The starting design is a nanobody directed at a regulator protein from Actinomycetes, and it sits mainly along the target's N-terminal helix. Structures and effects on binding are all computational predictions, with no experimental measurement behind them.

Target: MSELEALKRVDALLDNVLPPPRVRAQLRLAAGLTQKDVADAVGVQRLAVVRWELGQSHPRRPHREVYAHLLQRLAERFPHAAEPRKRSADTGSDEGVG

Starting nanobody: QVQLVESGGGSVQAGGSLRLSCAASGVDFPANTMGWFRQAPGKQREFVAAINVTFNITYYADSVKGRFTITRDNAKNTMYLQMDSLKPEDTAVYYCNAKTPPGFGTYKRYWGQGTQVTVSS

Backbone model:
């Protein structure tokens, strides 16, 4: 019982991860979508997507799950856009996950 | 058919290090997530670490955070678990797993056969 519940909890965490805000914008742009297009698909206002892509706010339930699913499908179609872009001048800007 | 093969297990003194590998068979193995679980004798299988393959985002159990590092080499279809500062409490059979995306044909989770890690005082 509790082993199965632990597996389900871990699956929920893994299935609903969001990439960094910068990658969210990269995926949208690779797909040729506007922030309004994403907002309509997720069921939020455009400003919410603007703030999400700037890292100024965090998607919450139930919109987080819809957004994560959309971004996952975009990453499958545009895998080059699912990776953080390297820049020759970029230093120490990576975000830790922990 | 899909198979996961663990390697890198063994015995080590407390404070030592091991690196586990989990290789997926097949060139086109579609995995959304991969991870490590462990089971000590007489205990339930517990979560250790996981990685979302698409975004390379990692999660760790509190008991291993700061000591273990999960990584993936997409070109080799291989996941690694670097285990540093090992403790006797880390003694367990370590299982890797992978899961296909929910929207990719048949949803399926795969488990390896496990590799023993033994940490002596």
């Amino acid at each position: 019982m509790s082993e199965l519940e632990a597996l389900k909890r871990v699956d929920a965490l893994l299935d609903n991860v969001l990439p960094p805000p910068r990658v969210r914008a990269q995926l949208r742009l690779a797909a040729g979508l506007t922030q309004k297009d994403v907002a309509d698909a997720v069921g939020v206002q455009r400003l919410a997507v603007v703030r999400w892509e700037l890292g100024q706010s965090h998607p919450r339930r139930p919109h987080r799950e819809v957004y994560a699913h959309l971004l996952q499908r975009l990453a499958e179609r545009f895998p080059h856009a699912a990776e953080p872009r390297k820049r020759s001048a970029d230093t120490g800007s990576d975000e830790g996950v922990g | 058919q899909v198979q996961l093969v663990e390697s890198g297990g063994g015995s080590v003194q407390a404070g030592g290090s091991l690196r586990l590998s989990c290789a997926a068979s097949g060139v086109d193995f579609p995995a959304n997530t991969m991870g490590w679980f462990r089971q000590a004798p007489g205990k339930q299988r517990e979560f250790v670490a996981a990685i979302n393959v698409t975004f390379n985002i990692t999660y760790y159990a509190d008991s291993v955070k700061g000591r273990f590092t999960i990584t993936r080499d997409n070109a080799k279809n291989t996941m690694y678990l670097q285990m540093d500062s090992l403790k006797p409490e880390d003694t367990a059979v370590y299982y890797c797993n992978a899961k296909t995306p929910p929207g990719f044909g048949t949803y399926k989770r795969y488990w390896g056969q496990g590799t023993q890690v033994t940490v002596s005082s």

Numbering is sequential along each chain rather than by an antibody scheme. The binder's framework residues Phe37, Phe47 and Trp111 cover target Leu7 and Val10, and its Arg45 pairs with target Glu3. Thr33 in CDR1 and Ala50 in CDR2 meet target Leu14. The rest of CDR2 reaches target Val17, Pro19 and the helix carrying Gln72, while Lys99 and Arg109 in CDR3 form salt bridges to the target's Asp11/Asp15 patch. Each variant is built on the baseline, the best design up to that point, and all mutations are in the binder.

For Thr33→Ala + Tyr59→Lys + Lys99→Leu, predicted binding deteriorates. The original residues contact target Leu14, Val17 and the two aspartates, respectively, and the variant has no reliable pose. Leucine cannot form salt bridges, which may contribute, but the three effects are not separable.

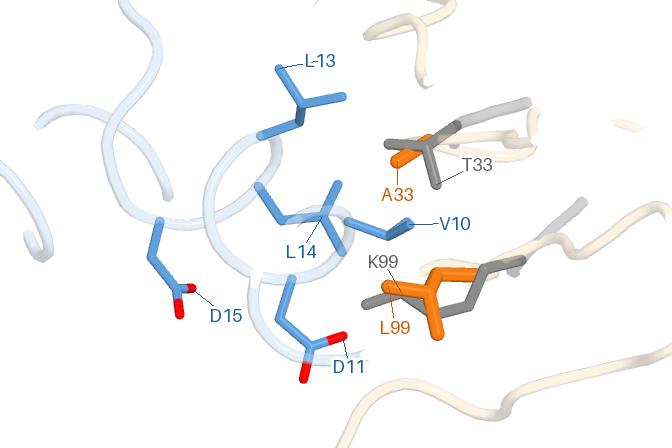
Lys99→Leu and Thr33→Ala near target Asp11, Leu14 and Asp15, with old side chains in gray, new ones in orange and target residues in blue. Each close-up shows one of several predicted models, with close polar atoms joined by dashes; the text follows the consensus of the predictions, so the two can differ.

Adding Ile57→Glu should make binding much weaker. Isoleucine rests against target Val17 and Pro19, whereas the model cannot place the glutamate variant with confidence. The likely cost is putting a charge against a nonpolar patch.

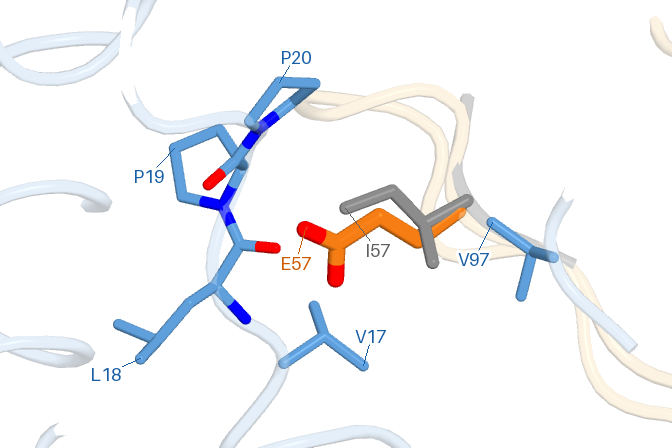
Ile57→Glu, laid onto the baseline pose, near target Val17, Leu18 and Pro19.

In the Asn52→Arg + Thr54→Asp + Ile57→Pro variant, binding probably deteriorates sharply. The mutations replace contacts with target Val17 and Pro19 and a hydrogen bond to target Gln72, and no dependable pose emerges. Two new charges and a proline may be more than CDR2 accommodates.

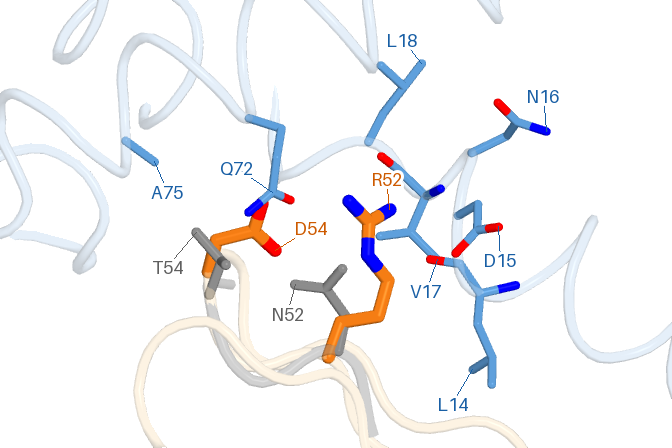
Asn52→Arg and Thr54→Asp, laid onto the baseline pose, near target Leu14, Val17 and Gln72.

Carrying Thr33→Tyr + Asn52→Met + Pro101→Lys, the binder is predicted to be impaired. Thr33 and Asn52 lie against target Leu14 and Val17, and Pro101 only grazes target Glu76. The variant's placement is uncertain, so crowding by the larger side chains is only a conjecture.

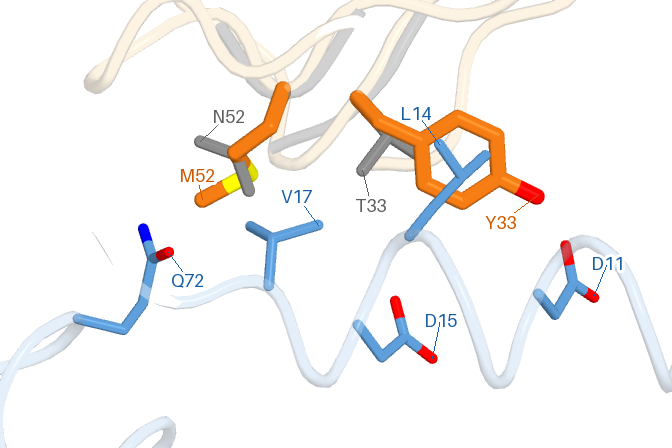
Thr33→Tyr and Asn52→Met, laid onto the baseline pose, near target Leu14 and Val17.

Modelling Lys99→Ser + Pro101→Tyr + Arg109→Glu gives severely impaired binding. No convincing pose is found. Both positive charges facing the target's aspartates are removed, and one becomes negative, which plausibly turns attraction to Asp11 into repulsion.

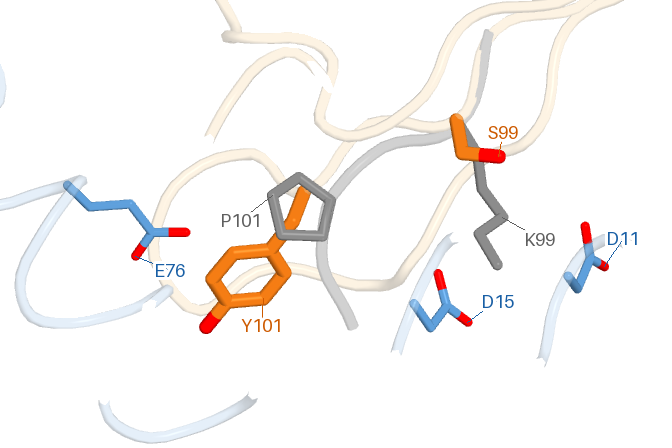
Pro101→Tyr and Lys99→Ser, laid onto the baseline pose, near target Asp11, Asp15 and Glu76.

With Pro101→Lys alone, predicted binding improves over the baseline. Where proline hardly reaches target Glu76, lysine forms a salt bridge with it, the probable source of the gain. Binder Asn52 also acquires a hydrogen bond to the backbone of target Leu14, and binder Tyr59 moves from target Val17 to Val10. The earlier loss with this mutation therefore seems to involve its companions. This variant becomes the baseline.

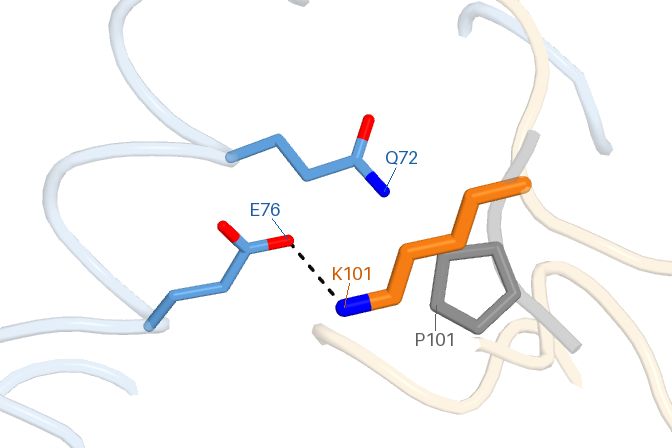
Pro101→Lys near target Gln72 and Glu76.

For Pro30→Ile + Asn52→Lys + Thr54→Ser, predicted binding improves. Pro30 has no lasting contact, but isoleucine lies against target Glu76 and Pro79. Lys52 retains asparagine's contacts with target Leu14 and Val17, and Ser54 hydrogen-bonds to target Gln72, which threonine only rests on in the baseline. Binder Arg72 gains a salt bridge to target Glu83, although Lys101 loses its own and binder Asp28 comes near the like-charged target Glu76. The broader footprint may explain the gain, and all three mutations are carried forward without individual credit.

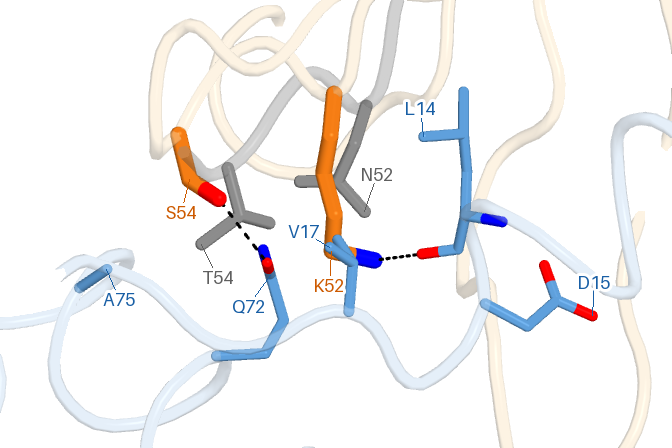
Asn52→Lys and Thr54→Ser near target Leu14, Val17 and Gln72.

Adding Ala50→Tyr + Ser54→Asn + Lys99→Asn should weaken binding greatly. Tyr50 reaches target Leu13, where alanine only skims Val10 and Leu14, and the pose shifts. Asn54 trades the hydrogen bond to target Gln72 for contact with Ala75, and Asn99 gives up both aspartate bridges. A new bridge from binder Lys101 to target Asp15 apparently does not compensate.

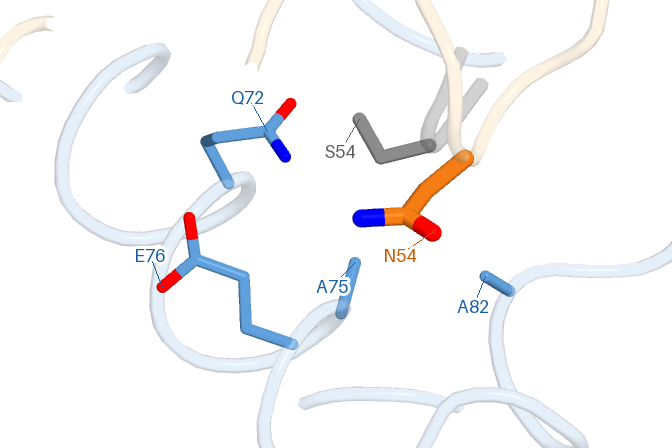
Ser54→Asn near target Gln72, Ala75 and Glu76.

In the Ile51→Phe variant, binding probably deteriorates markedly. Isoleucine makes only marginal contact with target Leu14, and phenylalanine makes no consistent contact. Elsewhere, binder Ile30 and Ala31 lose their packing on target Pro79 and Glu76, respectively. This position usually points into the nanobody fold, so the larger ring may act indirectly by displacing the loops.

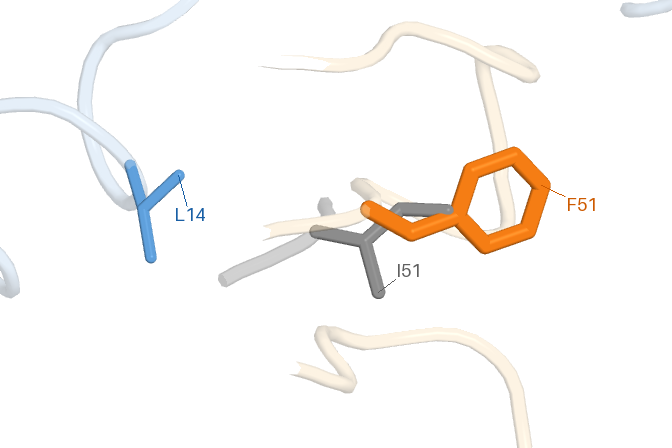
Ile51→Phe near target Leu14.

Carrying Ile57→Arg + Gly103→Ala + Arg109→Tyr, the binder is predicted to be heavily impaired, and its pose is unresolved. Gly103 has no stable contact to lose. However, a charge again replaces the isoleucine against target Val17, and tyrosine cannot reproduce Arg109's salt bridge to target Asp11. Either could contribute.

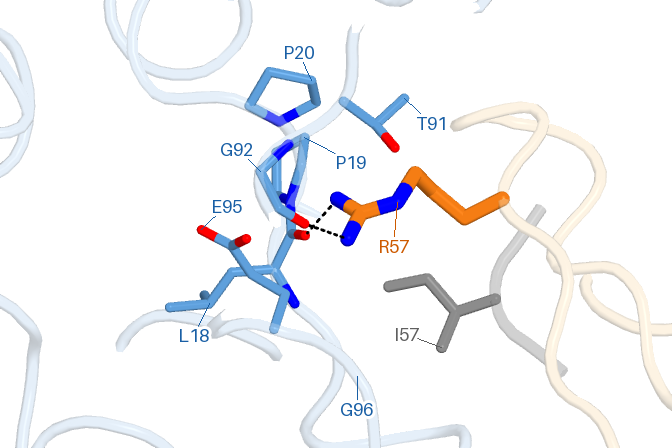
Ile57→Arg near target Leu18, Pro19 and Pro20.

Modelling Asn56→Gly + Thr58→Pro + Lys99→Arg gives improved binding. Positions 56 and 58 stay clear of the target, and arginine keeps lysine's bridges to target Asp11 and Asp15. Binder Phe37 gains contact with target Glu3, and binder Asn74 hydrogen-bonds to target Glu83. Arginine's broad charged group or a reshaped CDR2 could be responsible, but the contacts do not settle which. All three mutations enter the baseline.

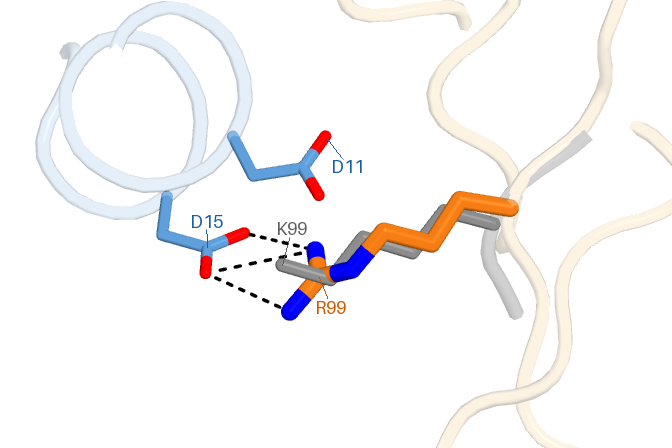
Lys99→Arg near target Asp11 and Asp15.

With Phe55→Leu + Tyr59→Asn + Arg99→Tyr, predicted binding falls far below the baseline. The variant lacks a trustworthy pose. It removes one aromatic ring from target Pro19 and Leu71, another from Val10 and Leu13, and the charge that engages both aspartates, so several losses may combine.

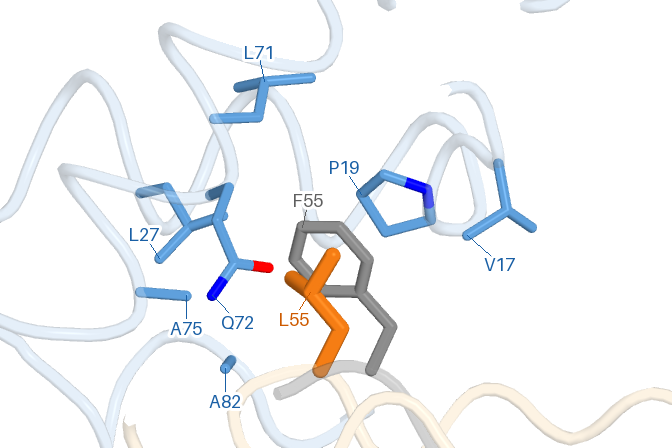
Phe55→Leu near target Pro19, Leu27 and Leu71.

For Tyr59→Arg, predicted binding deteriorates steeply. Tyrosine covers target Val10 and Leu13, whereas arginine leaves both and settles against Leu14. This nonpolar helix face appears to suit an aromatic ring better than a flexible, charged chain.

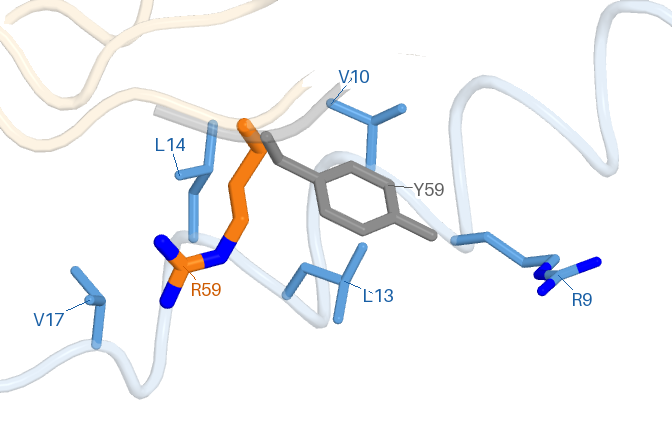
Tyr59→Arg near target Val10, Leu13 and Leu14.

Adding Phe55→Met should make binding weaker. Methionine keeps the contacts with target Pro19 and Leu71 and adds Ala75, but the hydrogen bonds from binder Ile30 to target Gln72 and from binder Asn74 to target Glu83 disappear. The rigid ring may position the binder in a way that a flexible hydrophobic chain cannot.

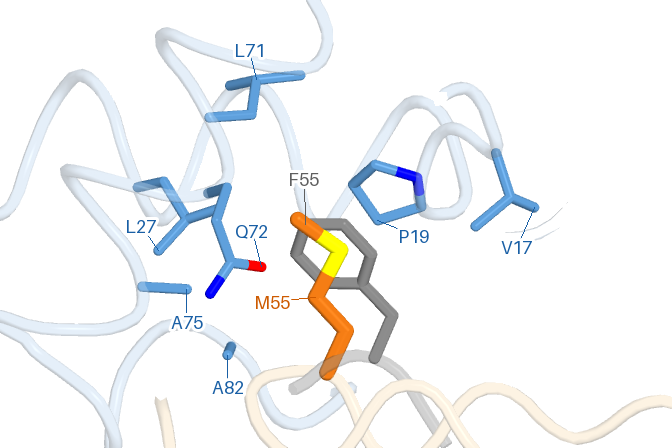
Phe55→Met near target Pro19, Leu71 and Ala75.

In the Thr33→Ser variant, binding probably persists essentially unchanged. Serine lies against target Leu14 as threonine does, suggesting that the methyl group adds little. The baseline keeps threonine.

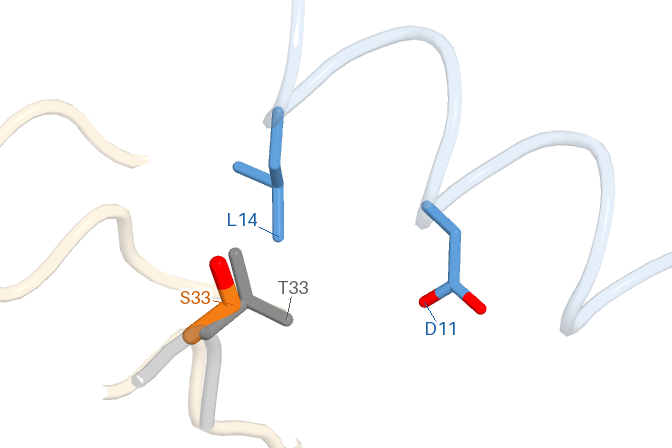
Thr33→Ser near target Asp11 and Leu14.

Carrying Ile30→Gln + Ile51→Arg + Tyr59→Arg, the binder is predicted to be strongly impaired. Gln30 loses isoleucine's contacts with target Gln72, Glu76 and Pro79, while Arg51, like its predecessor, scarcely meets target Leu14. Arg59 only brushes the helix that tyrosine covers. That mutation is very costly on its own, so the share of the other two is unclear.

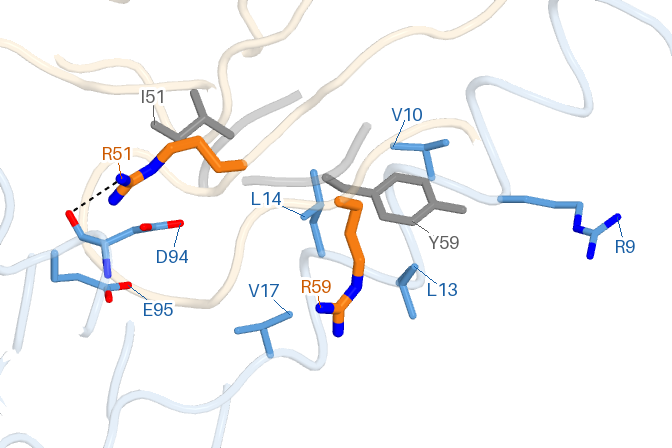
Tyr59→Arg and Ile51→Arg near target Val10, Leu13, Leu14 and Val17.

Modelling Ala50→Val + Tyr59→Ile + Arg99→Leu gives greatly impaired binding. Val50 sits more firmly than alanine against target Val10 and Leu14, and Ile59 keeps target Leu13 while exchanging Val10 for Leu14. Leu99, however, loses both aspartate bridges. The added hydrophobic contact seems unable to offset the missing charge and ring.

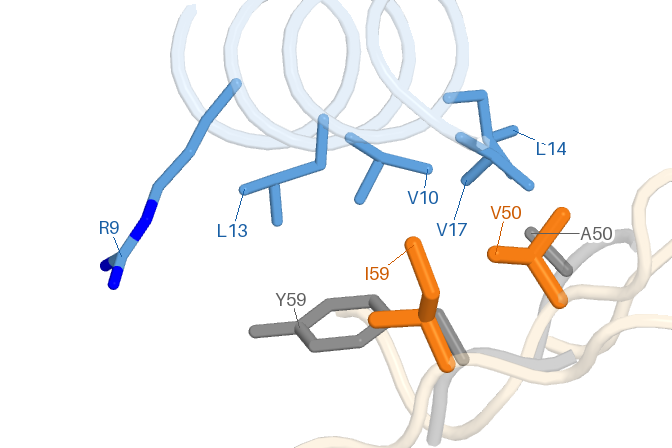
Tyr59→Ile and Ala50→Val near target Val10, Leu13 and Leu14.

With Lys52→Asp + Ser54→Tyr + Arg109→Ser, predicted binding drops well below the baseline, and no pose is well supported. The original residues hydrogen-bond to the target's Leu14 backbone and Gln72 and pair with its Asp11. Removing two positive charges and adding a negative one probably suits this acidic surface poorly.

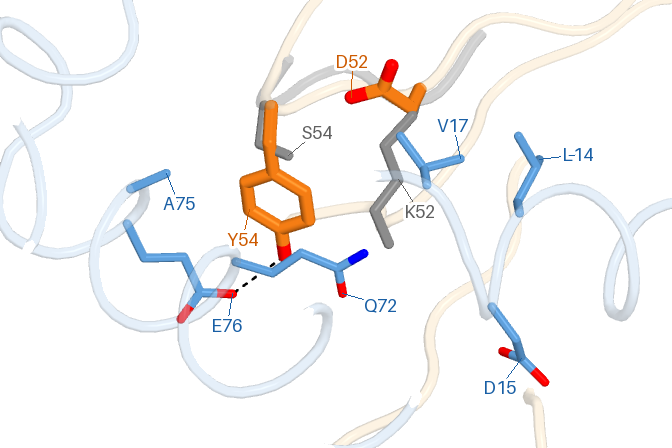
Ser54→Tyr and Lys52→Asp near target Leu14, Asp15 and Gln72.

For Ile30→Arg, predicted binding deteriorates. Arginine hydrogen-bonds to the backbone of target Glu76 but forms no salt bridge, and it gives up isoleucine's packing on Glu76 and Pro79 and the backbone hydrogen bond to Gln72. Despite the nearby acid, this spot appears to reward nonpolar packing.

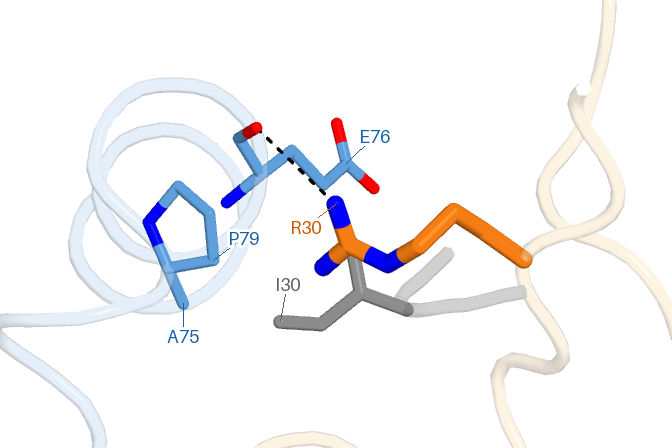
Ile30→Arg near target Ala75, Glu76 and Pro79.

The best design overall carries Pro30→Ile + Asn52→Lys + Thr54→Ser + Asn56→Gly + Thr58→Pro + Lys99→Arg + Pro101→Lys. It is predicted to bind far better than the starting design, and its interface is modelled with confidence.

Final nanobody: QVQLVESGGGSVQAGGSLRLSCAASGVDFIANTMGWFRQAPGKQREFVAAIKVSFGIPYYADSVKGRFTITRDNAKNTMYLQMDSLKPEDTAVYYCNARTKPGFGTYKRYWGQGTQVTVSS

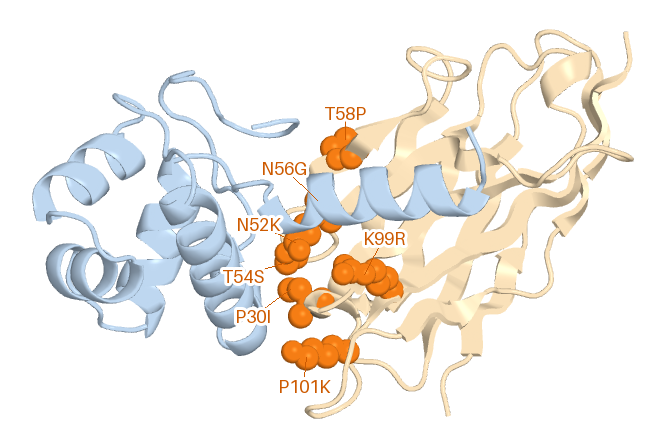
The final complex, with the target in pale blue, the binder in pale orange and side chains that differ from the start as orange spheres.

The predictions favor a binder that covers the target's nonpolar patches and meets its acidic residues with positive charge. On the N-terminal helix, this means framework Phe37, Phe47 and Trp111 over target Leu7 and Val10, Tyr59 over target Val10 and Leu13, and a small residue at binder position 33 against target Leu14. Binder position 99 favors arginine or lysine for target Asp11 and Asp15, supported by Arg109, while binder Arg45 pairs with target Glu3.

Beyond that helix, the predictions favor binder Ile57 on target Val17, Phe55 on target Pro19 and Leu71, and Ile30 on target Glu76 and Pro79. Lys52 and Ser54 supply hydrogen bonds to the target's Leu14 backbone and Gln72, although neither mutation is tested alone. Lysine is preferred to proline at binder position 101, even though its salt bridge does not persist. The changes to avoid are charged side chains at binder positions 30, 57 and 59, extra bulk at 51 and loss of the ring at 55. Every variant that removes the positive charge at 99 or 109 is also predicted to bind less well, though always in combination with other mutations.